A methionine on one of the target's helices lay at the heart of this binding site, with a proline-rich loop to one side and a run of glutamates to the other. The target was YALI0D00220p from Yarrowia, possibly a single domain of it, and the binder was a 76-residue helical miniprotein. All structures and binding outcomes here were computed, and none was measured.

Target sequence: MRIQRRSMTSFYSYFPKTLPDGAPPKGKFELDPRALRNEFLRLQSQYHPDKLRQLTEEQRQGMSMEELEQRSADLNKAYKALCDPLQRAIHILQNRGIDVDEDKKDEEDISSGPPKGVEDMEALMEIMEVHEAIEEATEQSQIESLKEENAKRIEASIKELTSAFASDDLDKAKAATILLRYWTNIHSALDQWEAGKFNPVNH

Starting binder: PRSAAEQARILTRQLVEAAEAEGLGGLITDEVAEEIRERVEEKFRHSELIRQSEDPEGWGEVYLMSILLRLRERAA

That methionine was M128; throughout, residues numbered above 100 are the target's and the rest are the binder's. In the starting model, the binder's L49, W59, V62 and Y63 surrounded M128, while M65 met M121, and S66 and L69 met M125. At the polar edges, K43 formed a salt bridge with E132, and E48 and E54 made backbone hydrogen bonds to E135 and S111. Each round applied mutations to the running best and compared the result with it.

Round 1 made L49F in the binder's third helix, where the leucine lay against the target's I110, M128 and H131. The variant was predicted to bind better and became the running best. F49 kept those neighbors, reached E132 and added a backbone hydrogen bond to E135, although V62 lost touch with M121. The broad ring probably covered this partly nonpolar patch more fully than leucine had.

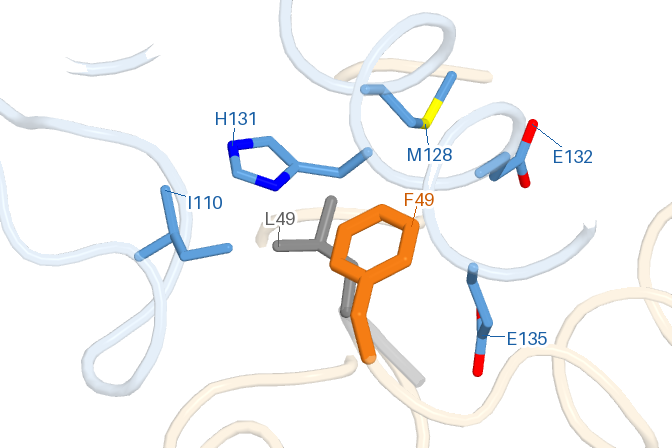
L49F beside I110, M128, H131, E132 and E135, with the old side chain gray, the new one orange and target residues blue. In every panel, a dashed line is a polar contact in that particular model; only those that persist from model to model count as bonds in the text.

Round 2 combined S47K, E48I, E54R and L69G. S47 only grazed E135, E48 rested on and hydrogen-bonded to it, E54 met S111 and S112, and L69 now just brushed E122. Predicted binding was far worse, with no reliable placement on the target, and the set was dropped. Glycine may have weakened the fourth helix, but the mutations could not be judged separately.

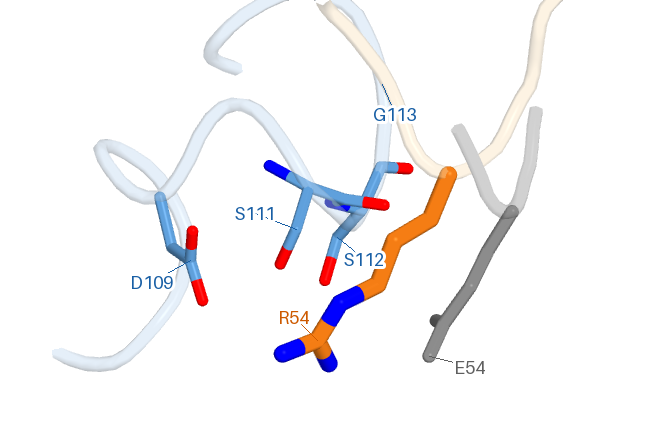
E54R, overlaid on the earlier pose, near the target's D109, S111, S112 and G113.

Round 3 tried G58P in the fourth helix, at a glycine in faint contact with the target's P114. This variant was predicted to bind far worse and was discarded. No dependable complex emerged. Proline restricts the backbone and adds a ring where glycine has no side chain, so it may have distorted the helix or crowded the target's loop right beside W59.

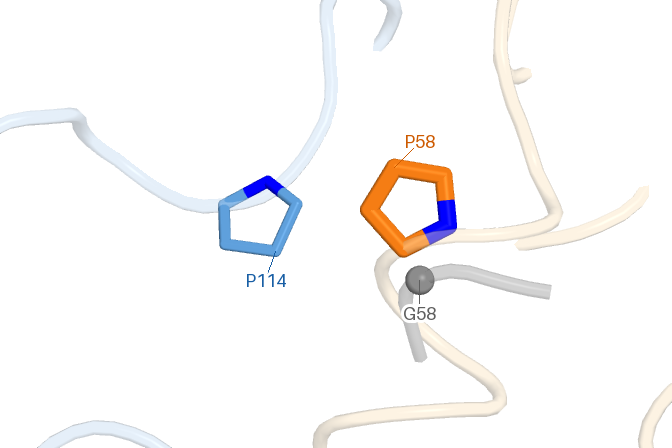
G58P next to the target's P114.

Round 4 brought S47L, E48R and L69R. The serine and leucine had only marginal contact with E135 and E122, respectively, and E48 sat against E135. The combination was predicted to bind far better and took over as the running best. L47 settled against E132 and E135, R48 kept the backbone hydrogen bond to E135, R69 formed a salt bridge with E122, and V62 regained M121. Removing a negative charge and adding positive ones plausibly suited this acidic face, while leucine could cover the glutamates' nonpolar stems. The gain belonged to the set as a whole.

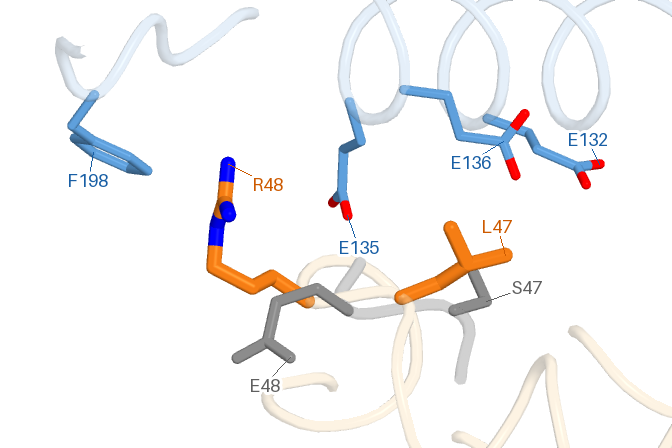
E48R and S47L with the target's E132, E135, E136 and F198.

Round 5 tested G26E, R48P and F49L. G26 lay in a loop without lasting target contact, R48 bonded to E135, and F49 spanned I110, M128, H131, E132 and E135. The prediction was for far worse binding, so none was kept. The model found no convincing pose. Proline might have disturbed the backbone near E135, and losing the ring might have loosened the packing.

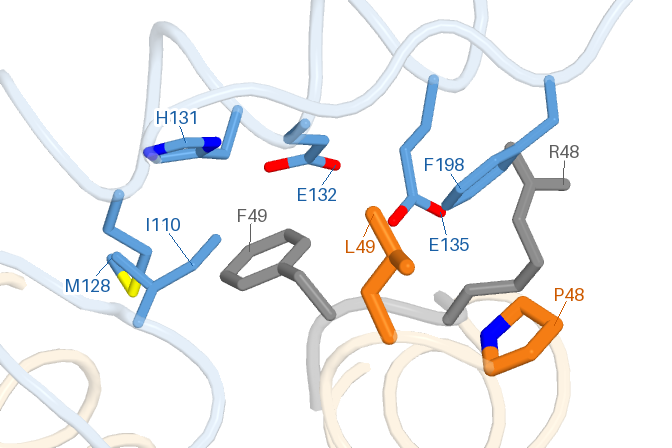
F49L and R48P, overlaid on the earlier pose, with the target's I110, M128, H131, E132, E135 and F198.

Round 6 made A33V in the second helix, at a position with no regular target contact. Predicted binding was essentially unchanged, and the running best stayed. Valine also remained clear of the target, which probably explained the indifference. Elsewhere, K43 gained packing against E132 and R69 lost packing against E122.

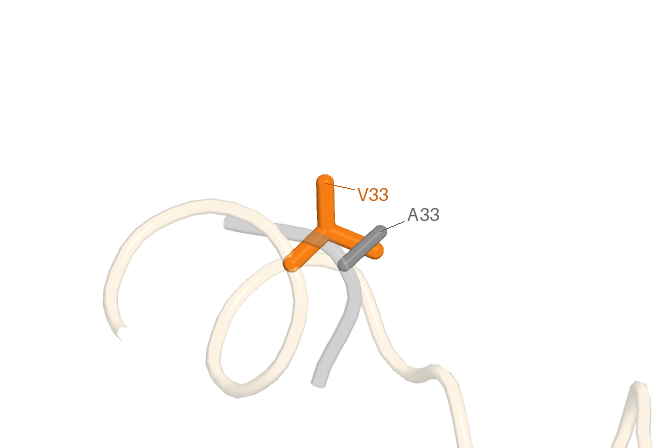
A33V, with no target residue close enough to be drawn.

Round 7 joined F49S, V62L and M65I. F49 covered the patch around H131, V62 nestled among P114, M121, L124, M125 and M128, and M65 touched M121. The design was predicted to bind far worse and was set aside. It could not be placed with confidence. Serine gave up a large nonpolar surface, and the other mutations may have fitted poorly despite staying hydrophobic.

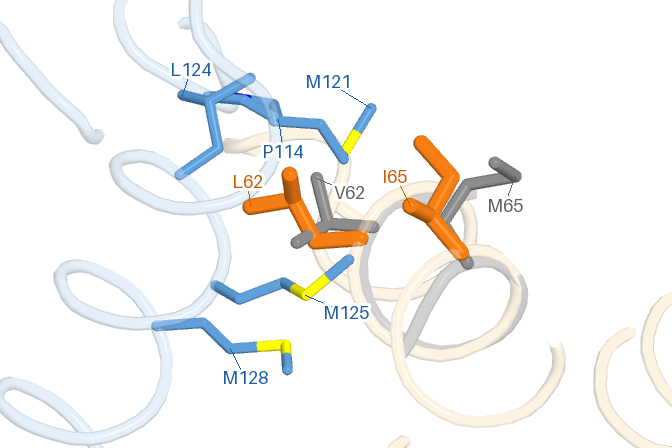
V62L and M65I, overlaid on the earlier pose, with the target's P114, M121, L124, M125 and M128.

Round 8 introduced Y63L, M65F and R69N along the fourth helix, where the old residues met M128, M121 and E122 in turn. Binding was predicted to be far worse, and the running best stood. The binder shifted: L63 lay on M125, while F65 and N69 merely skimmed E122. K43 traded its salt bridge from E132 to E129, the backbone bond of R48 moved from E135 to E132, and F49 left H131. Reshaping this helix face while removing its charged anchor apparently let the binder slide.

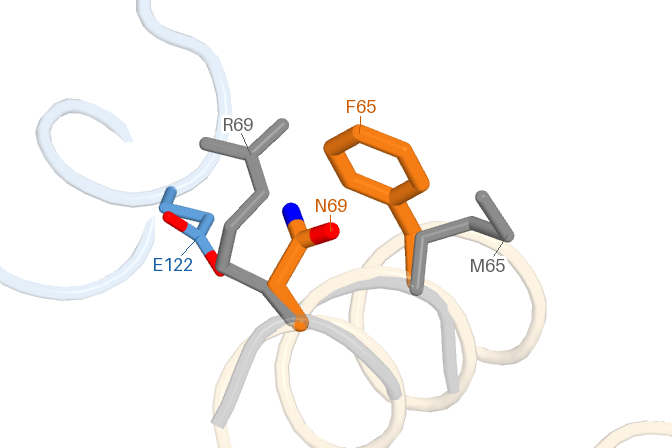
R69N and M65F near the target's E122, with the old binder overlaid on the new pose.

Round 9 made W59F alone. The tryptophan lay against the target's I110, the loop residues G113, P114 and P115, and M128. Phenylalanine was predicted to bind far worse and was not adopted. No trustworthy pose remained, suggesting that a single ring was too small to bridge the target's loop and helix.

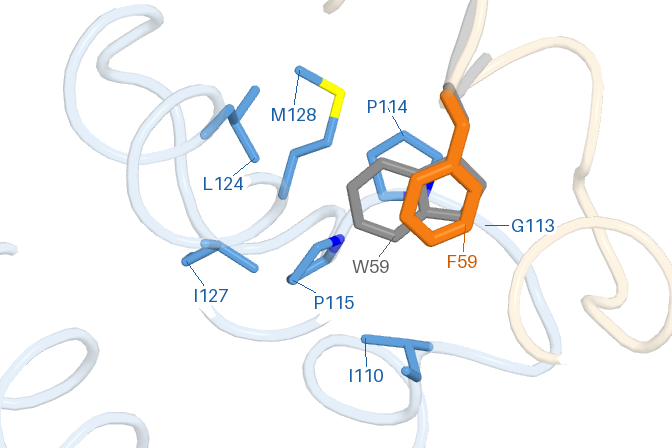
W59F, overlaid on the earlier pose, with the target's I110, G113, P114, P115, L124, I127 and M128.

Round 10 applied F49L by itself, at the ring lying between I110, M128 and the glutamates beyond H131. The variant was predicted to bind far worse, so F49 stayed. No secure pose was found. This agreed with round 1 in favoring the ring and showed that F49L alone could have accounted for round 5. The contacts did not explain why leucine had supported a pose in the starting design but not here.

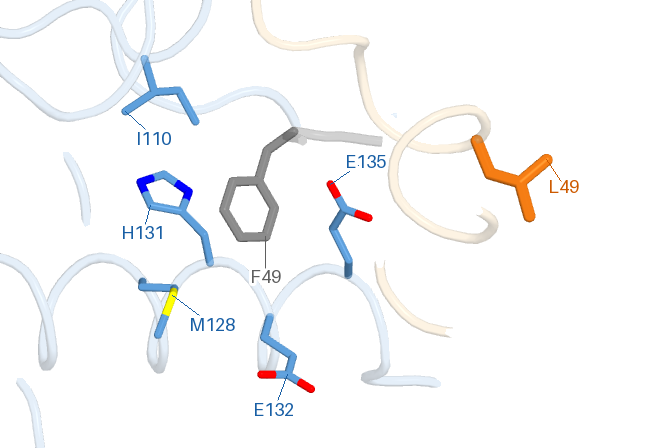
F49L, overlaid on the earlier pose, with the target's I110, M128, H131, E132 and E135.

Round 11 combined L47R, F49Y and D55P. L47 leaned on E132 and E135, F49 occupied its patch beside M128, and D55 lightly touched S112, G113 and P114. Far worse binding was predicted, and the set was rejected. The complex was too uncertain to yield contacts. Tyrosine's hydroxyl might have been awkward to bury, or proline might have strained the binder's loop.

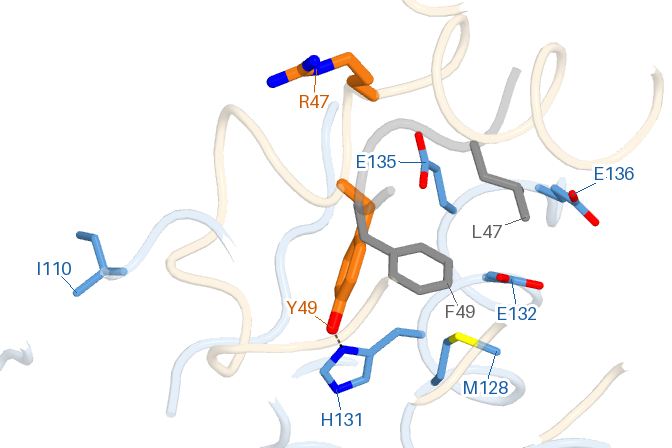
F49Y and L47R with the target's I110, M128, H131, E132, E135 and E136.

Round 12 tried F49H, again at the residue covering I110, M128 and H131. This too was predicted to bind far worse and was left behind. Histidine gave no credible pose. Its ring is flat but smaller and more polar, so the position seemed to need phenylalanine's size and hydrophobicity together.

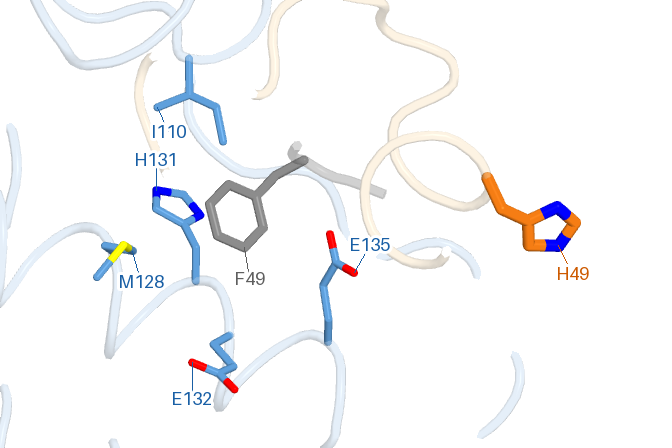
F49H, overlaid on the earlier pose, with the target's I110, M128, H131, E132 and E135.

Round 13 made W59V, at the tryptophan wedged between the P114 loop and M128. Predicted binding became far worse, and W59 was retained. As with phenylalanine, the binder had no clear placement. Both replacements were hydrophobic but smaller, which pointed to the breadth of the indole ring as the useful property.

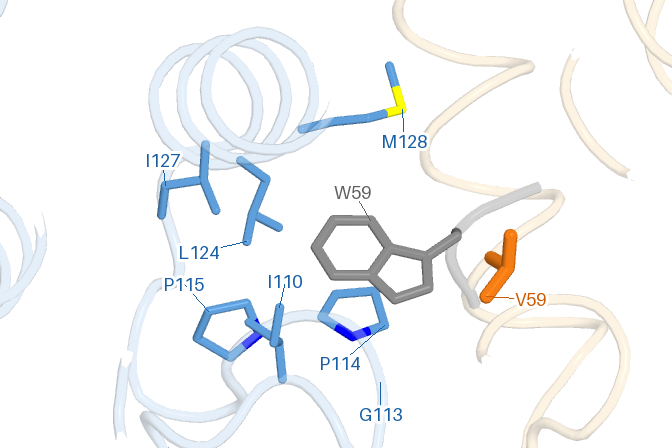
W59V, overlaid on the earlier pose, with the target's I110, G113, P114, P115, L124, I127 and M128.

Round 14 tested E54L, D55S and R69Y. E54 shared a backbone hydrogen bond with S111, D55 skirted the target's loop, and R69 paired with E122. The variant was predicted to bind far worse and went no further. Its pose was unresolved. Tyrosine could not supply the salt bridge, though the two changes in the binder's loop could equally have been responsible.

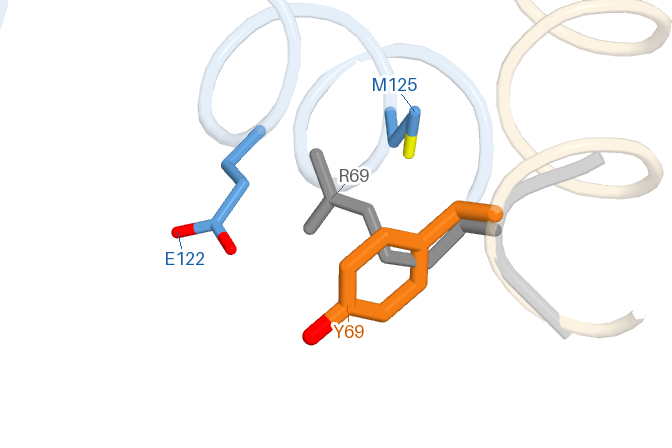
R69Y, overlaid on the earlier pose, with the target's E122 and M125.

Round 15 brought L47K, R48E, V62A and Y63L. L47 rested on E132 and E135, R48 on E135, V62 in the hollow lined by M121, L124 and M125, and Y63 on M128. The prediction again came out far worse for binding, leaving the running best in place. No pose was well supported. Alanine probably underfilled the hollow, and glutamate restored a negative charge beside E135, but neither effect was isolated.

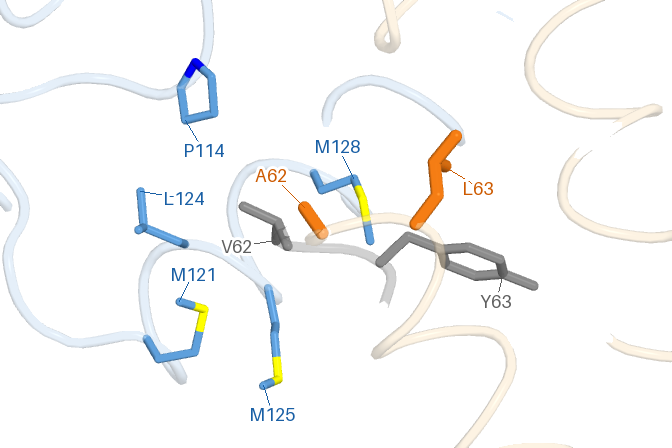
V62A and Y63L, overlaid on the earlier pose, with the target's P114, M121, L124, M125 and M128.

Round 16 combined R48N, Q52N, E54S and Y63I. R48 lay against and bonded to E135, Q52 grazed S111, E54 bonded to the S111 backbone, and Y63 touched M128. This design was predicted to bind better and became the running best. N48 and S54 preserved the backbone hydrogen bonds, N52 still grazed S111, and I63 stayed on M128. R69 gained a salt bridge with E129, while W59 lost P115. The new bridge and the removal of an acidic side chain may have helped, though no single mutation could be credited.

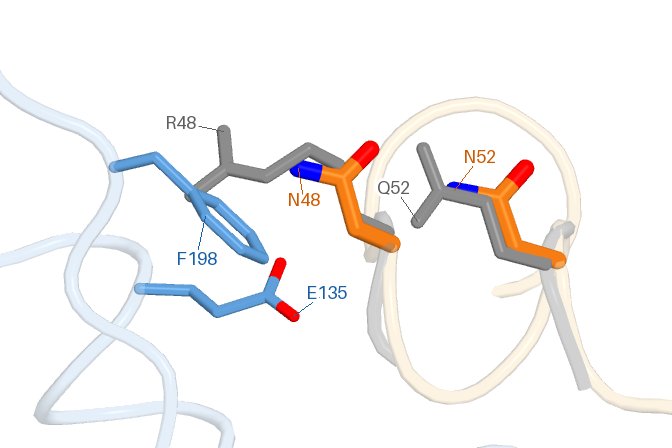
R48N and Q52N with the target's E135 and F198.

The round 16 design was the best overall, with a confidently modelled interface, and was predicted to bind far better than the start. It carried S47L, E48N, L49F, Q52N, E54S, Y63I and L69R.

Final binder: PRSAAEQARILTRQLVEAAEAEGLGGLITDEVAEEIRERVEEKFRHLNFIRNSSDPEGWGEVILMSILRRLRERAA

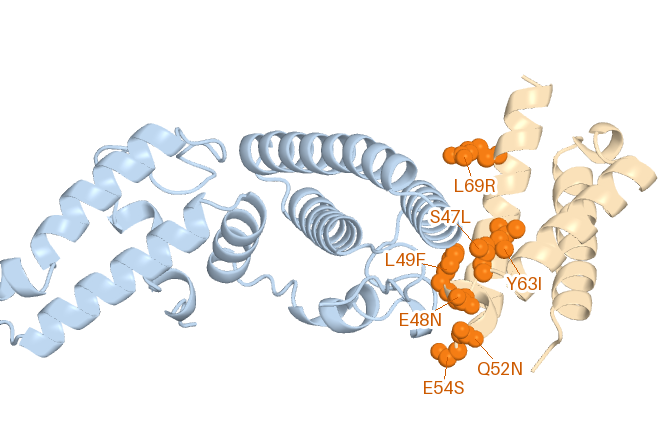
The whole final complex, target pale blue and binder pale orange, with side chains that differ from the start shown as orange spheres.

For this target, the predictions favored a closely fitted hydrophobic core around M128. The clearest preferences, supported by single mutations, were phenylalanine at binder position 49, over I110 and H131, and tryptophan at 59, against the P114 loop. V62, I63, M65 and S66 completed the cover over the target's M121, L124, M125 and M128, although their individual needs were not isolated.

Around that core, the favored design answered the target's glutamates with K43 near E132 and R69 near E122 and E129, and laid L47 across E132 and E135. Positions 48 and 54 held their hydrogen bonds to E135 and S111 through the backbone and accepted small polar side chains, with S53 also bonding to S111. The predictions argued against smaller or more polar residues at 49, smaller ones at 59 and proline at 58. Less directly, they discouraged reshaping positions 62 and 65 or giving up the positive charge at 69.